# Fitting a minibinder to a clostridial homeodomain-type protein

The starting design is an 83-residue minibinder that lays two helices along its target, a homeodomain phBC6A51-type domain-containing protein from Clostridia. All structures and binding effects here are inferred by computation, not observed in experiments.

Target sequence: MARKRVFTEDLIAAFLEYDKISDIMRATGLSRNTVTRYRDDPQFQDILNQRRVQIIRRSVQKMQQSLTDCVNVLNRIINNDDISPQIRVNAIQIMMSQCKSWTETADLAERVEALERQSKEE

Starting binder: SNMTVEEYMKKLTKLAEKGEKVRKKILKLYDNYDGSKETFDKILDLLEIFQKYAKQILKTADEMFDEYPDLFPEEGKKKKKKK

Structure prediction before any mutation:
């Protein structure tokens, strides 16, 4: 007999959002026995982990964009010859911290992408 | 707002420090990521907090630029003389 397990997007979304079996039952309309069978299914757990990694990757990319935006704003202060040198130095110090944060975040993004590729390999 | 430029810069510094602390927590949790929903939820909560600090930095800088336009002219401001 062919296996008939189908993991719908609505089912995956419910498990990503809720911890409690009762909440997942309410969100999906499924029985407790059915929900627990999905929870305990290793294939389904692999799908959930793949989706969690994808969500983290997107959130890390959003963090990178936010850091870039902060650097752009700080550059307006740094490149302004009409403000005191002390204020410009303060902005440079903040920018150096944000650039370090960007580098560390880019390293995280690469690691998350590597995990995402691994989980998609069969 | 009645803040001086120096007070704005102090606020920006504090926000950057708070963001850095949150970012470091995210990195530690991800280094130990076990695939569990518990760790996933913690990482997402911290990413949301980081985004709040980043948005506060941008908002605070925009407020300073708007309050002191002579000191911080907008990049899109062009000279009005065209001839």
């Amino acid at each position: 007999m062919a296996r008939k397990r189908v993991f719908t997007e609505d089912l995956i979304a419910a498990f990503l959002e809720y911890d409690k079996i009762s909440d997942i039952m309410r969100a999906t309309g499924l029985s407790r026995n059915t929900v627990t069978r999905y929870r305990d299914d290793p294939q389904f757990q692999d799908i959930l982990n793949q989706r969690r990694v994808q969500i983290i990757r997107r959130s890390v990319q959003k963090m990178q964009q936010s850091l870039t935006d902060c650097v752009n704003v700080l550059n307006r202060i740094i490149n302004n010859d009409d403000i005191s040198p002390q204020i410009r130095v303060n902005a440079i110090q903040i920018m150096m911290s944000q650039c370090k944060s960007w580098t560390e975040t880019a390293d995280l993004a690469e690691r998350v992408e590597a995990l995402e590729r691994q989980s998609k390999e069969e | 707002s009645n803040m001086t430029v120096e007070e704005y810069m102090k606020k920006l510094t504090k926000l950057a420090e708070k963001g850095e602390k949150v970012r470091k927590k995210i990195l530690k949790l991800y280094d130990n990521y076990d695939g569990s929903k518990e760790t996933f939820d913690k990482i997402l909560d911290l990413l949301e907090i980081f985004q709040k600090y980043a948005k506060q930095i941008l908002k605070t800088a925009d407020e300073m630029f708007d309050e002191y336009p002579d000191l911080f002219p907008e990049e899109g401001k062009k000279k009005k003389k065209k001839k």

Binder helix 1 runs from target I87 past S101 to L115. Helix 2 follows the target from R52 to I77, and the trailing loop reaches target I83. The interface is largely hydrophobic, with salt bridges from binder R23, D31 and K37 to target E104, R111 and D19, respectively. Each step makes one or more swaps in the incumbent, the best design so far.

## Helix 2 and the connecting loop

Y33Q + L44K + F65Y is predicted to bind far worse than the start, and no reliable pose emerges. Binder Y33 originally grazes the target, L44 rests on target I55, and F65 on target V73, R76 and I77. Added polarity may disturb these greasy contacts, but no single swap can be blamed.

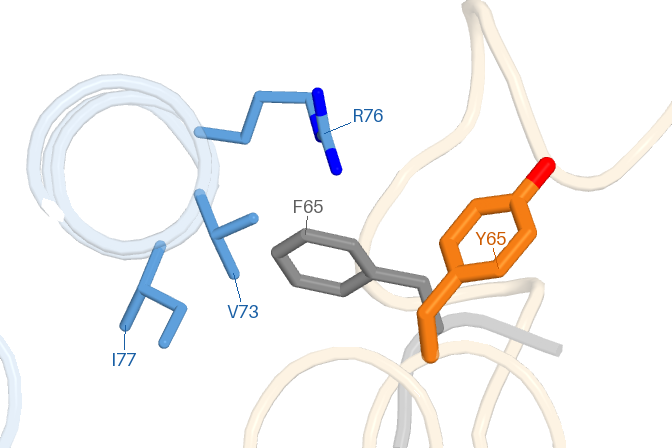
F65Y beside target V73, R76 and I77, with the old side chain gray, the new one orange and target residues blue. In every panel, a dashed line is a polar contact in that particular model; the text follows the consensus of the predictions, so the two can differ.

Y33D is computed to be unfavorable. The tyrosine only brushes target R52, V53 and I56, while aspartate makes no lasting contact. Even loose aromatic cover may be worth more here than a short, charged group.

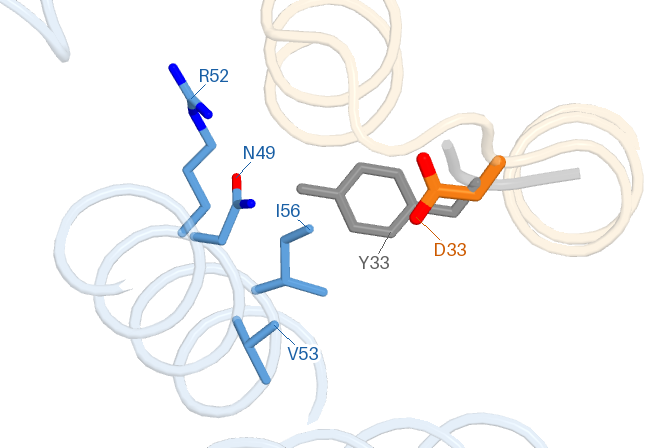
Y33D near target N49, R52, V53 and I56.

With L58F, predicted binding is about the same, so leucine stays. It touches target D69, C70 and V73, whereas phenylalanine keeps only V73. Contacts come and go elsewhere, and the extra bulk brings no net benefit.

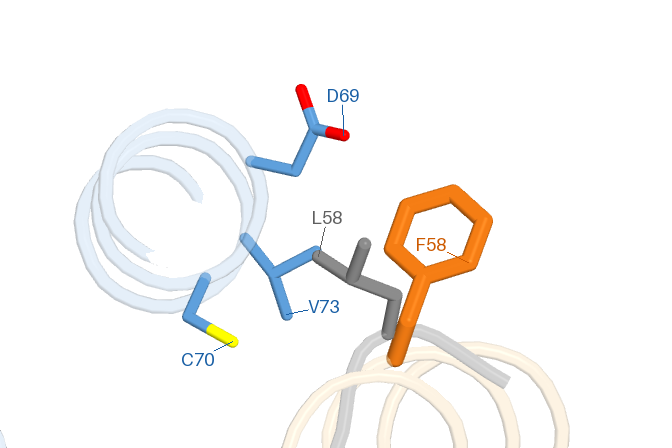
L58F with target D69, C70 and V73.

I26V + Y33V + K37Y is computed to be strongly unfavorable, leaving no trustworthy pose. Binder I26 and Y33 have only marginal contacts beforehand, but K37 lies against target Y18, D19 and R52. Removing its salt bridge to D19 is a plausible cost, though this step cannot isolate it.

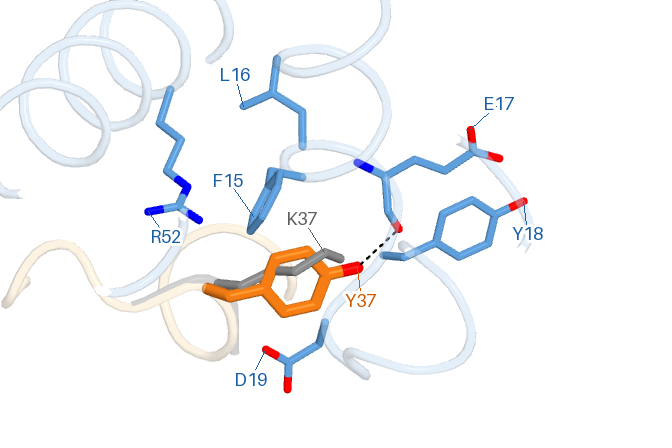
K37Y near target F15, L16, E17, Y18, D19 and R52.

L47F is predicted to bind better and becomes the incumbent. The ring keeps leucine's contacts with target S59 and M63 and also reaches V60, probably filling spare hydrophobic space. Binder R23 now touches target M63 too, and binder E20 shifts its hydrogen bond from target S97 to S101.

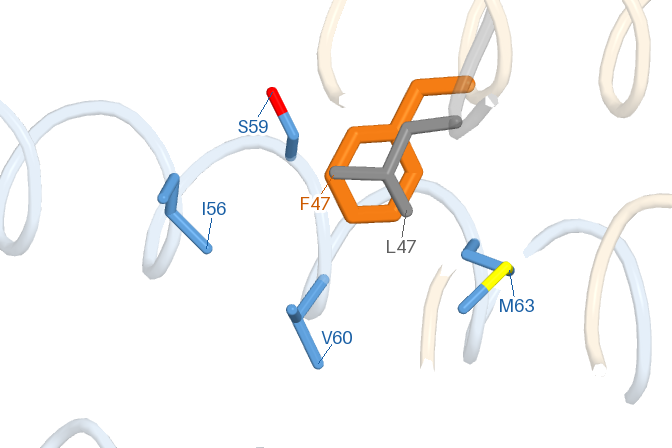
L47F among target I56, S59, V60 and M63.

## Packing sites across the interface

M9F is predicted to bind worse than the L47F incumbent. Both side chains touch target I77, I87, N90 and A91, so the contacts don't explain the loss. Flexible methionine may simply fit better than a rigid ring.

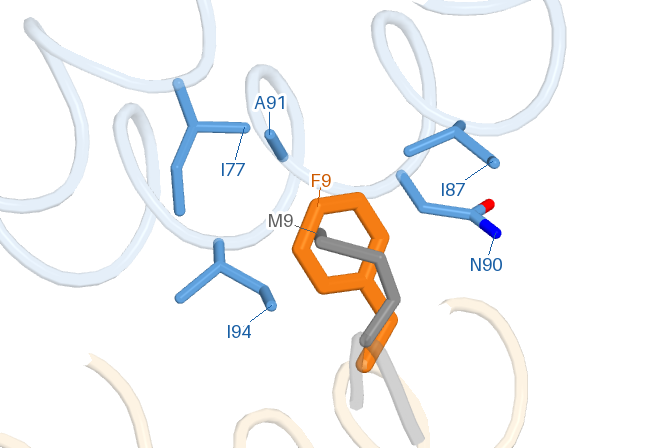
M9F among target I77, I87, N90, A91 and I94.

F40D proves strongly unfavorable in the computation. Phenylalanine covers target R52, I55 and I56, while aspartate holds only R52, with which it forms a salt bridge. The new ion pair apparently cannot pay for the lost hydrophobic packing.

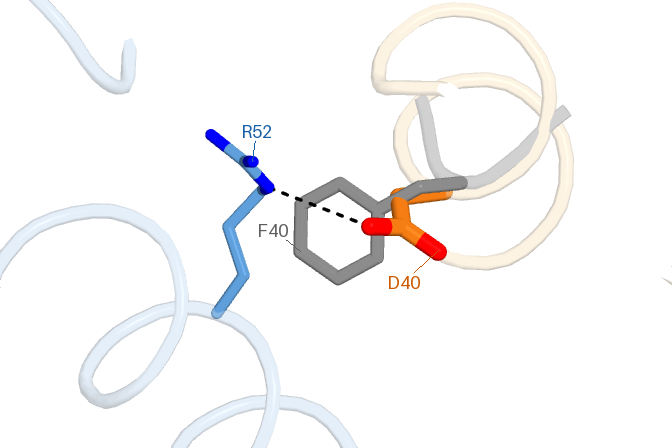
F40D beside target R52, with the old binder laid onto the new pose.

For F72N, predicted binding is also far worse. Asparagine gains a hydrogen bond to target R76 but gives up the ring's packing on target I77 and I83, and binder F65 slips off target V73. Nonpolar cover again seems to outweigh a polar contact.

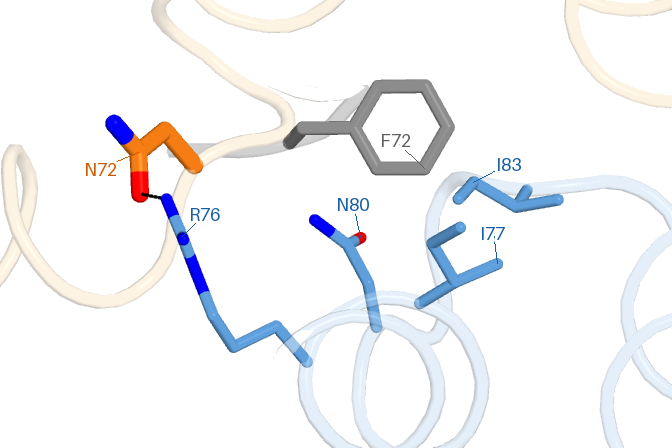
F72N with target R76, I77, N80 and I83.

R23Y is computed to be unfavorable. Tyrosine still lies against target M63, S101 and E104, and it hydrogen-bonds to T105 and the S101 backbone. The salt bridge to E104 disappears, and binder K24 ends up near the like-charged target K100. Those changes, or the ring's stiffness, could contribute.

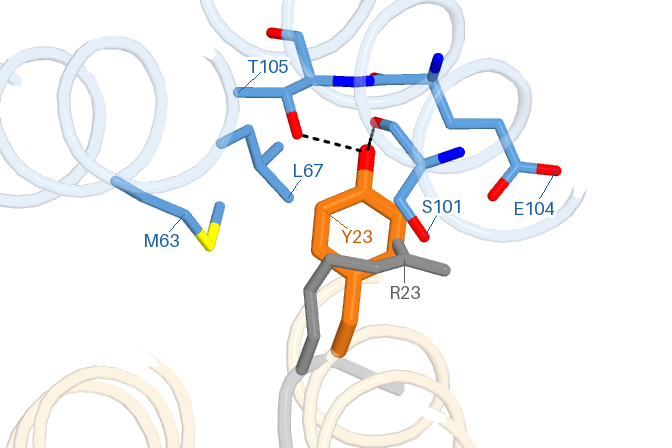
R23Y among target M63, L67, S101, E104 and T105.

V5F is predicted to bind much worse. The ring adds target I83 to valine's contact with I87, but binder M9 loses target N90 and binder R23 stops packing against target E104. Its bulk may unseat helix 1.

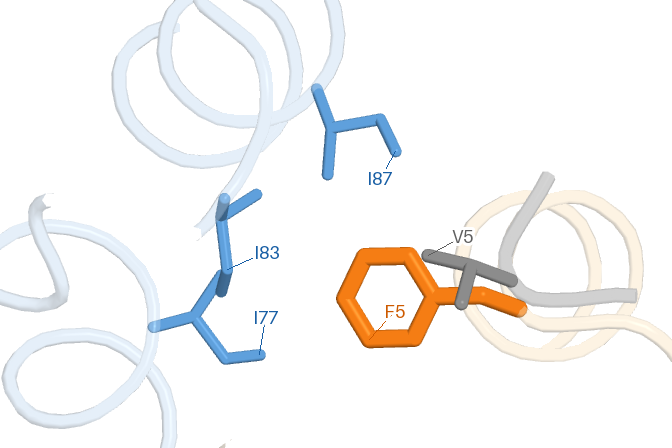
V5F near target I77, I83 and I87.

The M9A swap is computed to be highly unfavorable. Alanine keeps target I87 but cannot reach I77, N90 or A91, and binder L58 and F65 lose target V73 and I77, respectively. Taken with M9F, this suggests the site wants both length and flexibility.

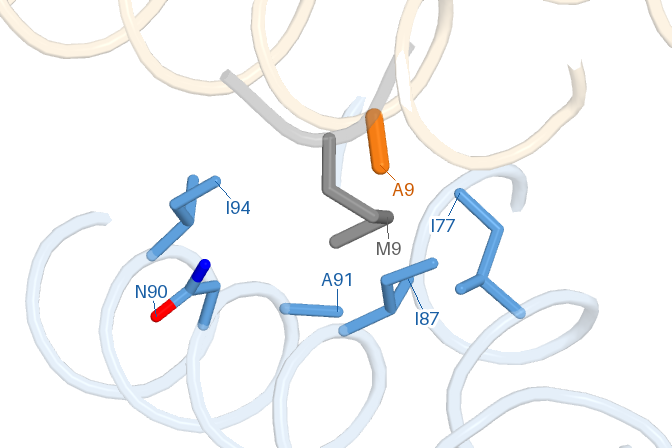
M9A with target I77, I87, N90, A91 and I94.

F40R + L71A + P73T is predicted to bind far worse, with no dependable pose. In the incumbent, binder F40 covers target R52, I55 and I56, the L71 backbone hydrogen-bonds to target N80, and P73 skims that same residue. Putting a positive charge beside R52 is a likely problem, though the loop swaps could also matter.

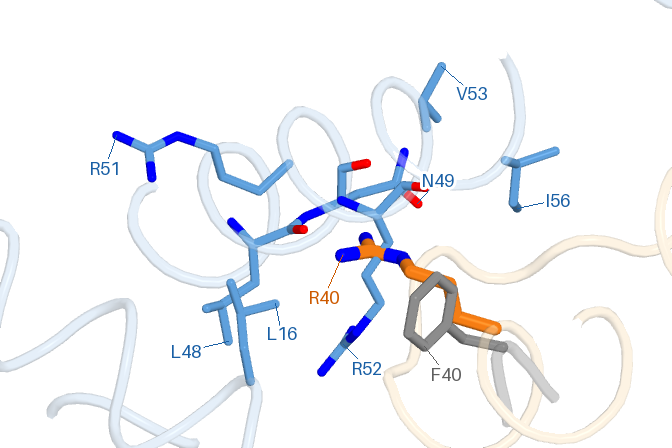
F40R near target L16, L48, N49, R51, R52, V53 and I56, with the variant laid onto the earlier design's pose.

## The two ends of the binder

V5I is computed to be favorable and joins L47F in the incumbent. Its partner is still target I87, so no new contact explains the gain. One extra carbon may tighten the fit without the disruption seen with phenylalanine.

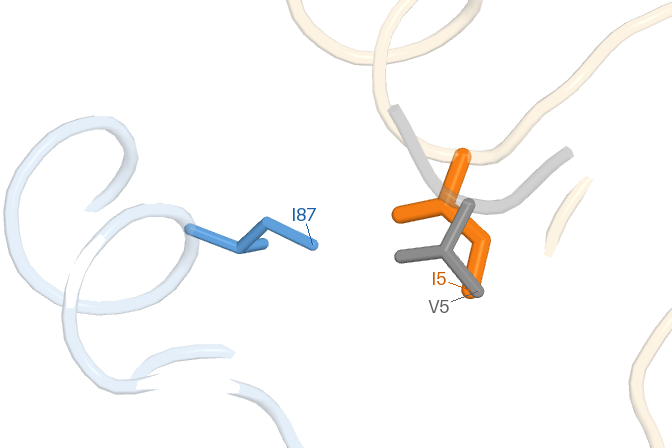
V5I against target I87.

K78R leaves predicted binding essentially unchanged and is not kept. Neither side chain holds a steady contact with the target, and the charge is conserved, so there is little for the swap to alter.

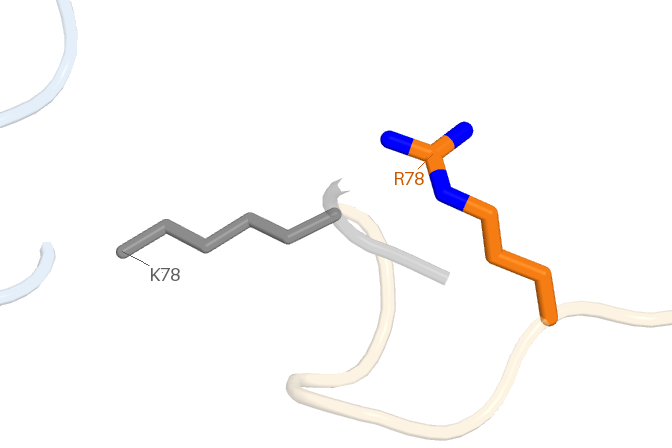
K78R, with the old binder laid onto the new pose and no target residue close enough to draw.

## Around the target's C-terminal helix

R23M + S36D + A54Q is predicted to bind better, and all three swaps carry forward. Methionine retains arginine's packing on target M63, S101 and E104, without the hydrogen bond or salt bridge. Binder position 36 goes from grazing target R52 to having no stable contact. Q54 settles on target S66 and C70, which alanine hardly reaches. Credit cannot be divided, but the salt bridge to E104 is evidently dispensable in this combination.

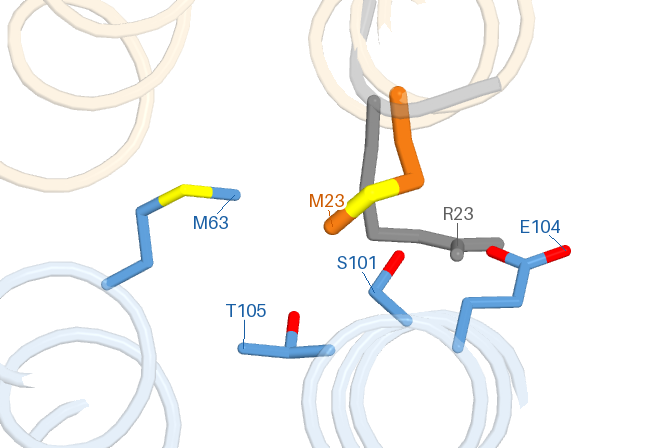
R23M with target M63, S101, E104 and T105.

Computation rates Y30L as favorable, making it the new incumbent. Leucine keeps target I56, L108 and R111 and lets go of V112. The backbones of binder L30 and Y33 now hydrogen-bond to target R111, while binder D31 loses its salt bridge there. Binder I26 and L27 both gain target L108, suggesting that the smaller side chain lets helix 1 sit closer.

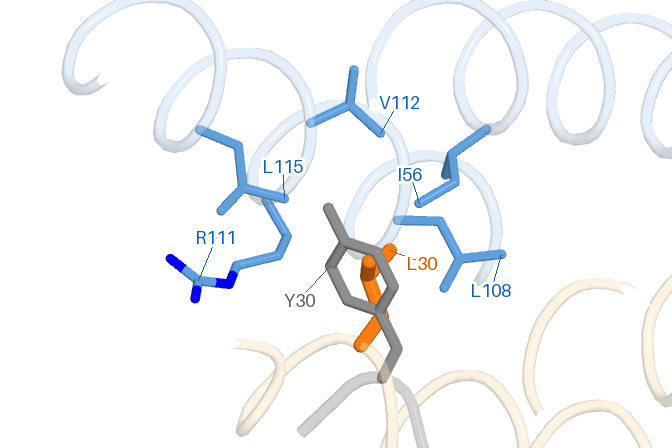
Y30L among target I56, L108, R111, V112 and L115.

L27V is computed to be roughly neutral, so leucine remains. Valine keeps target L108 but loses E104, and binder E20 picks up packing on target S97. The trade appears about even.

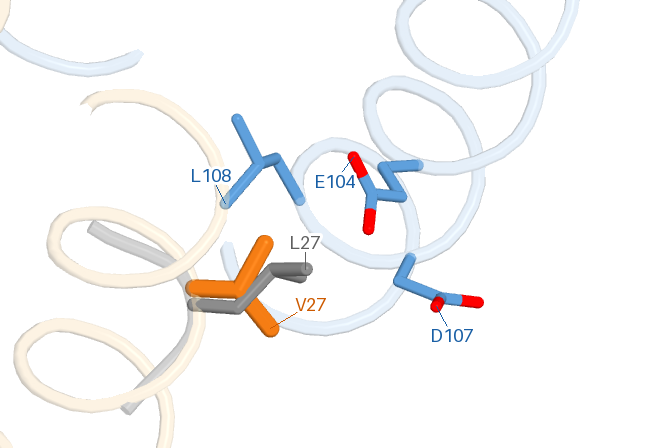
L27V near target E104, D107 and L108.

## What the target wants

The best design carries V5I + R23M + Y30L + S36D + L47F + A54Q. It is predicted to bind far better than the start, with a confidently modelled interface.

Final binder: SNMTIEEYMKKLTKLAEKGEKVMKKILKLLDNYDGDKETFDKILDLFEIFQKYQKQILKTADEMFDEYPDLFPEEGKKKKKKK

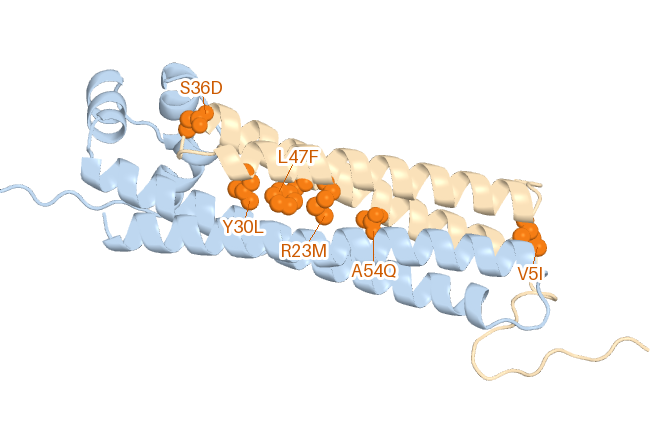
The final complex, with the target pale blue, the binder pale orange and side chains that differ from the start as orange spheres.

The predictions favor hydrophobic side chains sized to each site. On binder helix 2, that means phenylalanine at 40 over target R52, I55 and I56, and at 47 over target V60 and M63. In the trailing loop, binder F72 covers target I77 and I83. Helix 1 prefers aliphatic or flexible groups: isoleucine at 5 against target I87, methionine at 9 between target I77 and A91, and leucine at 30 beside target L108 and R111.

Binder M23 and Q54 are supported only as part of a combined step, with Q54 hydrogen-bonding to target Q98 in the final model. Binder K37 keeps its salt bridge to target D19, though it is never tested alone. Positions 27, 58 and 78 tolerate the swaps tried.

The predictions argue against rings at binder positions 5, 9 and 23, shortening M9 to alanine, and aspartate at 33. They also disfavor trading the packing of F40 or F72 for a polar group, even one that gains a salt bridge or hydrogen bond.